Substitutions in a minibinder against 6-carboxy-5,6,7,8-tetrahydropterin synthase

Target, from Micrococcales (possibly a single domain): MLARNYLQPGGEEPDRHPDKKEKTMFGLTVNDHVMIAHSLPDEFFGSAQGMHGATLDVSASFTRPSLDEHSVVLDIGEAMSMLDAALSPLRYANLDEHPDFAGKLSTTEAIAEYIGQRLTESLADRPEIGISIELRENPRAAITYTVPESA

Starting binder, 90 residues: MAEEILELFREARREFGDQAMPDEEAERAARVLVEILEELGVELSPEEKEEQVKKVAVVFLPAGDDPELFRRPVREIVEDLRRERRRRRR

Predicted complex (target, then binder):
């Protein structure tokens, strides 16, 4: 008598650990660098308050849970081109005069956010691809920015 | 060659609100660029000299720091030019 309802319970009990089903994430990281000039006029920054140059090593990571129809995360050449395009407005620029940093401190965190947002725009047609940026001003420390997932 | 590069550095610093780059700093920047060019066997056209000097001037702000901190970025600037030349020569 319970035949029909048990078919529905006879479905998967796989939800035993859905909270623990780690997302399988494939990732592609491409690297570049960008040189900028800026000042950080706040006593907090000490010697970095005055105009100075900085060389930032950039890693852009693209992630997705499932590969595309060609079994890749993203074409590597396309990823490198998108990163280059995101960096282009910053290359050898004085960020104190850059309109997208007007009224802001151009900290490494702010620069990472800028790059991530430009990559988000470049991937607007593929929102399933997650983006994170890592910037290193020196080999001992890194700043990361992970683009928030769409809500 | 070095003298021309030195004068270009003095001019490049003005773009960042500085007056002329002090002679000591300009000489250091010029020396680093020339050394890297020689190490990599790179010759620059007059236009490329101006472009490379402006780029190197960005990483020499502020002057007086550890020379090794500046040599890597300068090498990368020259290597970027070498890569750009290879793309054009397809």

The site comprised target strands and neighboring loops. On binder helix 3, V58 lay against target I36, A37 and Y92, K55 against target Y92, V59 against target M35, and L61 and P62 against target H52. Binder helix 4 reached target H33, M35, T55, D57 and Y92, while F16 on helix 1 met target A37 and N94. All structures and binding outcomes were computed, and none was measured experimentally. Each candidate was compared with the parent, the best design up to that point.

Swapping in K55V/L61T/E76T was predicted to leave a far weaker binder. Besides the contacts of K55 and L61, the parent had a backbone hydrogen bond from L61 to target G53, and its E76 lay on target H33 near the like-charged D57. The candidate had no reliable pose, so the loss could not be traced to one substitution.

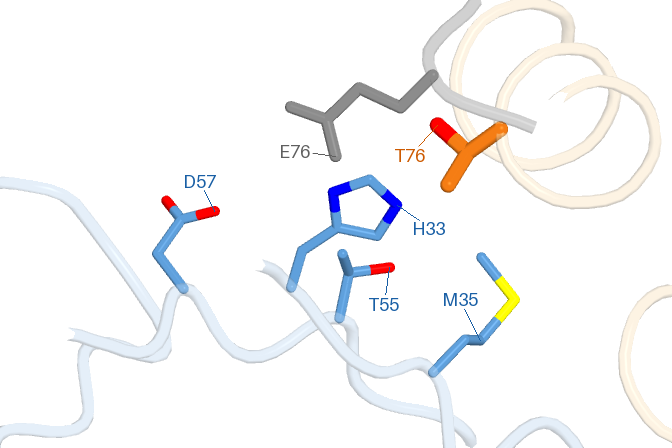
E76T near target H33, M35, T55 and D57, with the old side chain gray, the new one orange and target residues blue. These views use one predicted model apiece and draw its polar contacts as dashes; only those that persist from model to model count as bonds in the text.

Following K55L/P73I, the complex showed severely impaired binding in the model. Binder K55 had rested on target Y92, and P73, in helix 4, on target T55. Both became branched and hydrophobic, and no dependable placement of the binder emerged.

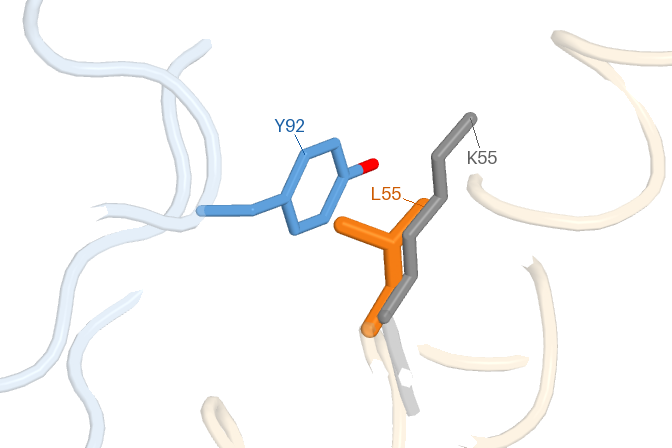
K55L beside target Y92, with the candidate superposed on the parent's pose.

With K55Y in place, predicted binding fell sharply. An aromatic ring might have stacked on target Y92, but the model found no convincing arrangement. This lone substitution suggested that the flexibility or charge of lysine mattered there.

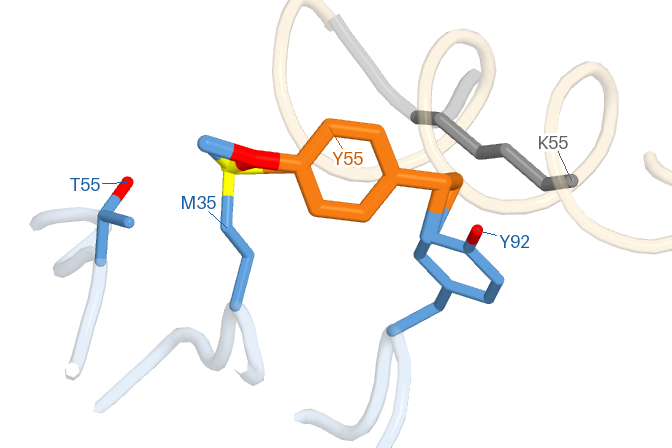
K55Y with target M35, T55 and Y92.

Introducing V58E was expected to weaken the binder greatly. The valine had nestled among target I36, A37 and Y92, and the candidate could not be placed with confidence. Burying a carboxylate in this largely nonpolar patch probably carried a heavy desolvation cost.

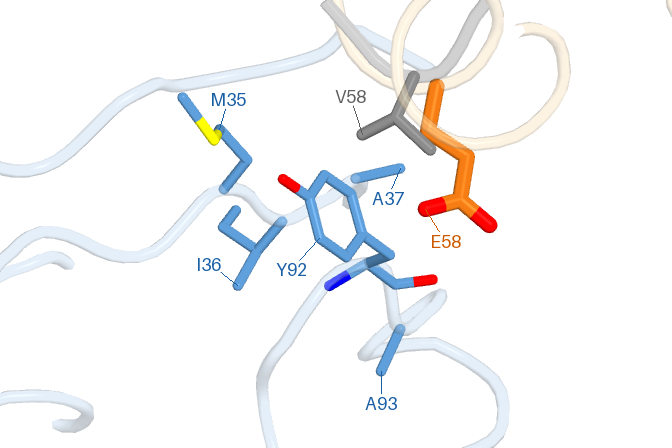
V58E, superposed on the parent's pose, among target M35, I36, A37, Y92 and A93.

Following P62T, computed binding improved. The proline had touched target H52, whereas threonine lay against target M35, G53 and A54 in a shifted pose. Binder E15 gained a hydrogen bond to target N94, although it also approached the like-charged E97. Helix 4 gave up the salt bridge from R72 to target D57, and its P73 and E76 now engaged target Y92. Removing proline may have let helix 3 settle better against the strands. This candidate became the parent.

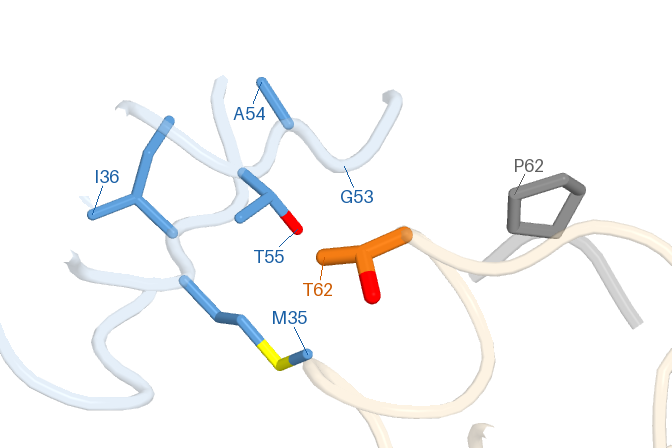
P62T near target M35, G53 and A54, with the earlier binder superposed on the new pose.

With F16L/K55T/L61M in place, modelled binding dropped steeply. In the parent, F16 had covered target M51 and N94, K55 had met target Y92, and the L61 backbone had bonded to target G53. No trustworthy pose remained, and the effects could not be separated.

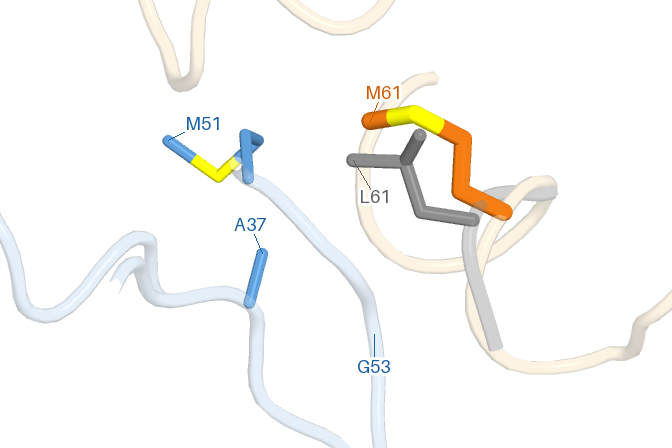
L61M, superposed on the parent's pose, near target A37, M51 and G53.

Swapping in V58L/T62I/E76M gave a weaker predicted binder. L58 reached target M35 but left A93, and I62 kept the neighbors of the threonine. M76 lay on target H33 and M35 and lacked the glutamate's hydrogen bond to target Y92. Binder E15 and F16 also lost contacts, which a new salt bridge from binder R83 to target D32 apparently did not offset.

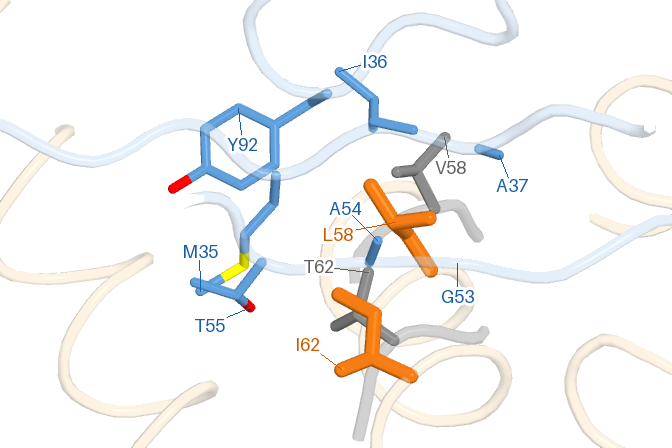
V58L/T62I with target M35, I36, A37, G53, A54 and Y92.

After K54A/P73G/E76R, the complex was predicted to bind less well. A54 lost the lysine's faint contact with target Y92, and G73 only grazed that ring where proline had pressed on both it and target M35. R76 exchanged the hydrogen bond to target Y92 for simple packing and brought a positive charge near target R91. Repulsion and lost packing were both plausible causes.

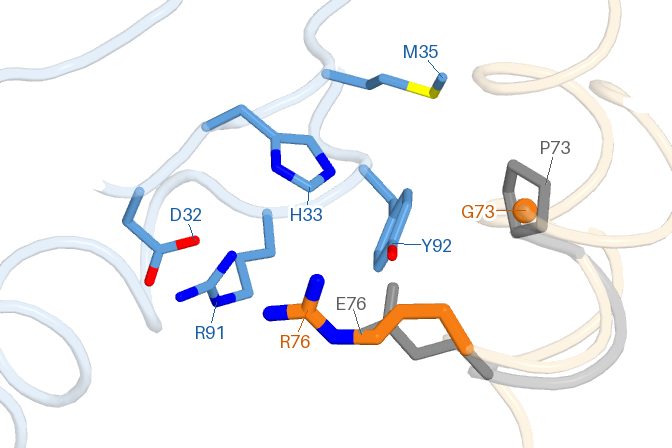
E76R/P73G near target M35, R91 and Y92.

With E15K/K55D/P73L in place, computed binding fell. K15 turned a like-charge approach to target E97 into a salt bridge but lost the hydrogen bond to target N94. D55 still touched target Y92, while L73 kept only target M35. Binder F16, V58 and V59 each shed contacts, so the favorable charge pair seemed to be outweighed by looser packing.

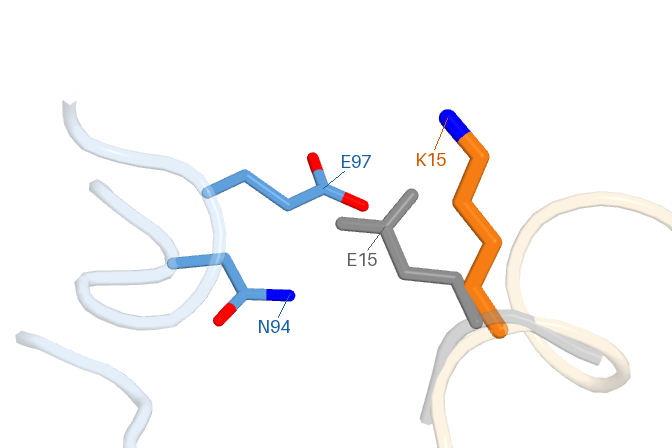
E15K beside target N94 and E97.

Introducing F16W/R90Q was predicted to make a stronger binder. Tryptophan retained the phenylalanine's contacts with target M51 and N94, and also lay against target E97 and hydrogen-bonded to it, as an indole NH can and a phenyl ring cannot. Binder K54 formed a salt bridge to target E97, and binder A20 and L61 met target M51, while E15 lost its bond to target N94. Position 90 had no lasting target contact, making W16 the likelier cause, though it was not tested alone. Both substitutions were carried forward.

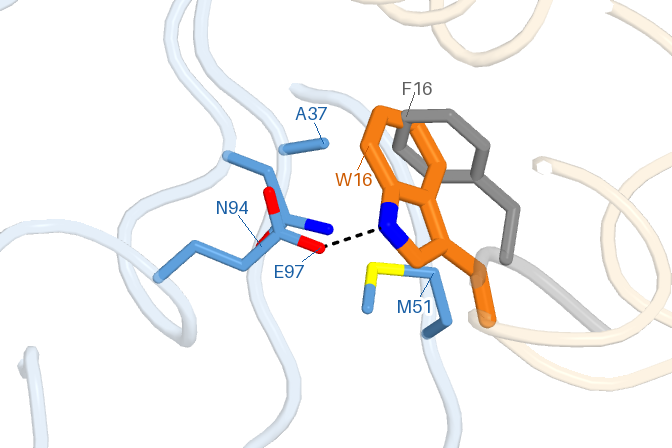
F16W with target A37, M51, N94 and E97.

Following A20I, modelled binding was essentially unchanged. The alanine, in a binder loop, had touched target M51, whereas isoleucine made no steady contact, and binder L61 also parted from that methionine. These contacts appeared dispensable, and the parent was retained.

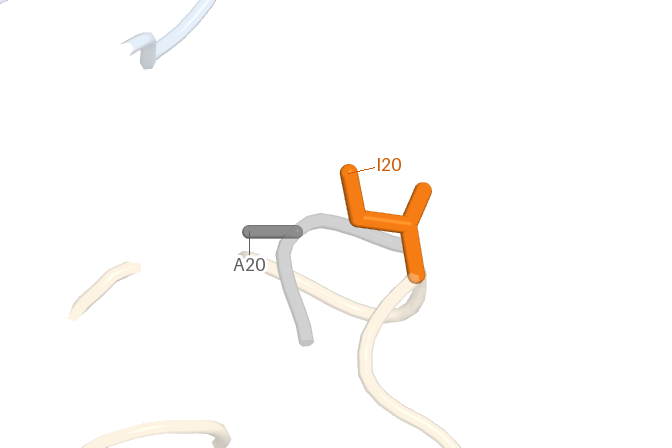
A20I, with the earlier binder superposed on the new pose and no target residue near enough to draw.

With A20K/L61V/P73D in place, predicted binding declined. K20 hydrogen-bonded to the backbone of target M51, but the shorter V61 left that residue and only brushed target G53. D73 scarcely reached target M35 and lost Y92, and binder W16 disengaged from target E97. The new hydrogen bond presumably could not make up for these losses.

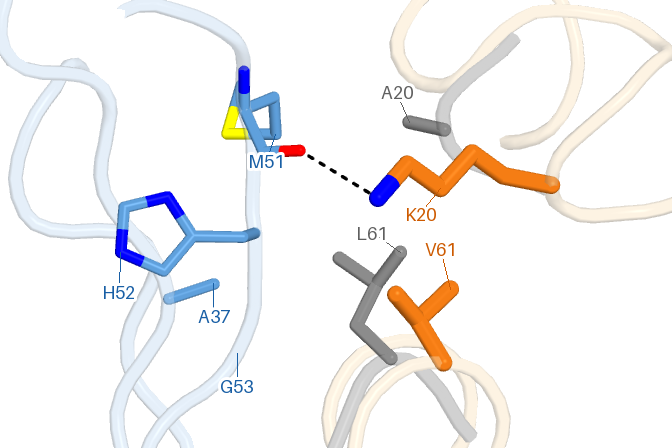
L61V/A20K near target A37, M51, H52 and G53.

Swapping in K55L alone left a weaker binder in the model. Leucine lay against target Y92 just as lysine had, and no other contact changed, so the contacts did not explain the decline.

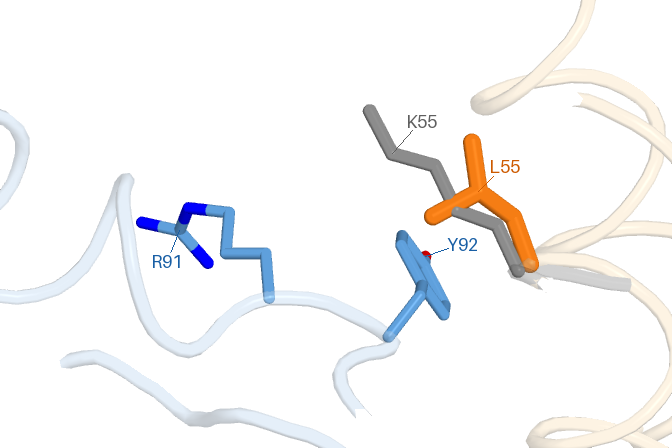
K55L beside target R91 and Y92.

Following V58A/L61W/P73F, the complex showed greatly impaired predicted binding. A58 lost target I36 and merely skimmed A37, Y92, A93 and N94. W61 spanned target A37 and M51, while binder W16 and A20 lost hold of that methionine, and F73 kept target M35 but not Y92. An underfilled center and crowding beside it may both have contributed.

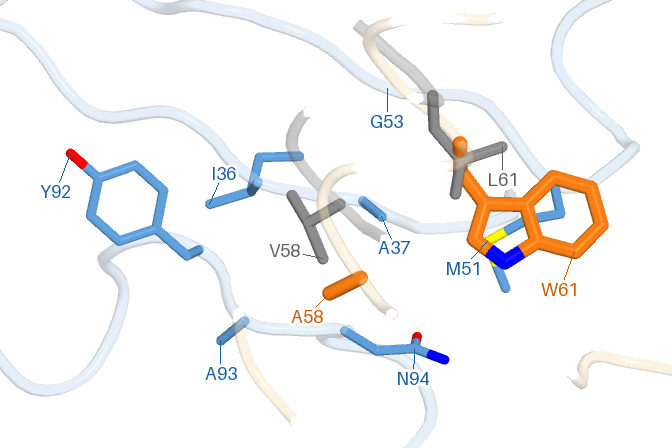
V58A/L61W with target I36, A37, M51, Y92 and A93.

With E27R/V34A/A63V in place, computed binding rose. Positions 27 and 34, in binder helix 2, made no steady target contact before or after. V63 lightly touched target M35, which alanine had not, and binder T62 regained its contact there, while A20 left target M51. Better coverage of target M35 or an effect on the binder's own fold could have been responsible. All three substitutions were carried forward.

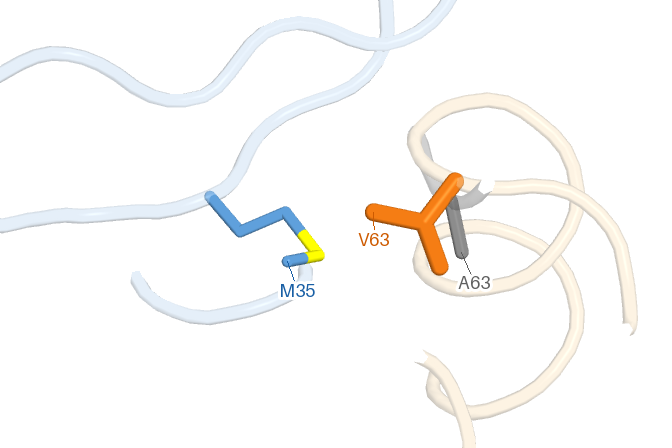
A63V beside target M35.

Introducing I77V/D80E was expected to leave an about equally good binder. V77 stayed on target Y92, and E80 lay against target R91 where aspartate had only grazed Y92. Binder P73 lost its contact with that tyrosine and E76 its hydrogen bond, suggesting some tolerance along helix 4. The parent was kept.

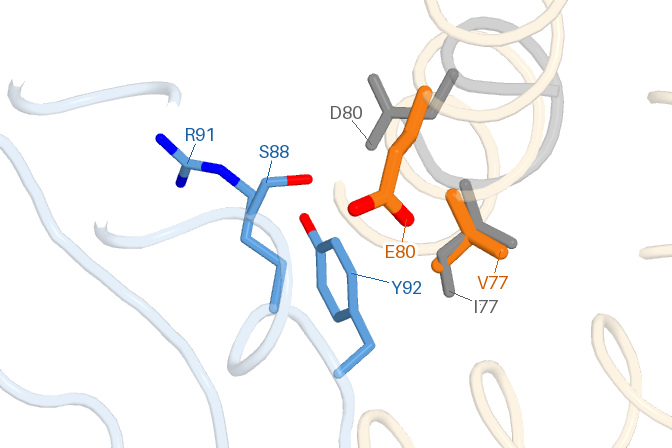
D80E/I77V near target S88, R91 and Y92.

The best design overall carried F16W/E27R/V34A/P62T/A63V/R90Q. It was predicted to bind far better than the starting binder, with a confidently modelled interface.

Final binder: MAEEILELFREARREWGDQAMPDEEARRAARVLAEILEELGVELSPEEKEEQVKKVAVVFLTVGDDPELFRRPVREIVEDLRRERRRRRQ

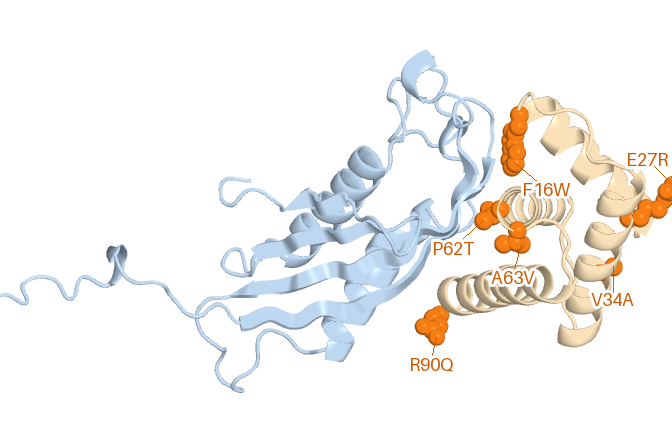
The final complex, with the target pale blue, the binder pale orange and side chains that differ from the start as orange spheres.

The predictions favored a compact nonpolar center with polar partners at its edge. On binder helix 3, V58 fitted among target M35, I36, A37, Y92 and A93, supported by V59. K55 lay on target Y92, L61 met target M51 and bonded through its backbone to G53, and the small T62 was preferred to proline against target M35, G53 and A54. At the edge, the favored arrangement had the large, hydrogen-bond-donating W16 across target M51, N94 and E97, with binder K54 pairing with that glutamate. From helix 4, P73 and I77 packed on target Y92 and E76 hydrogen-bonded to it, while binder positions 20, 77 and 80 tolerated the aliphatic or conservative changes tried.

The clearest things to avoid were glutamate at binder position 58 and replacement of K55, as every candidate lacking that lysine had weaker predicted binding. Resizing V58, replacing L61 or P73, and removing the acid at position 76 were also disfavored, although these changes were seen only in combination with others.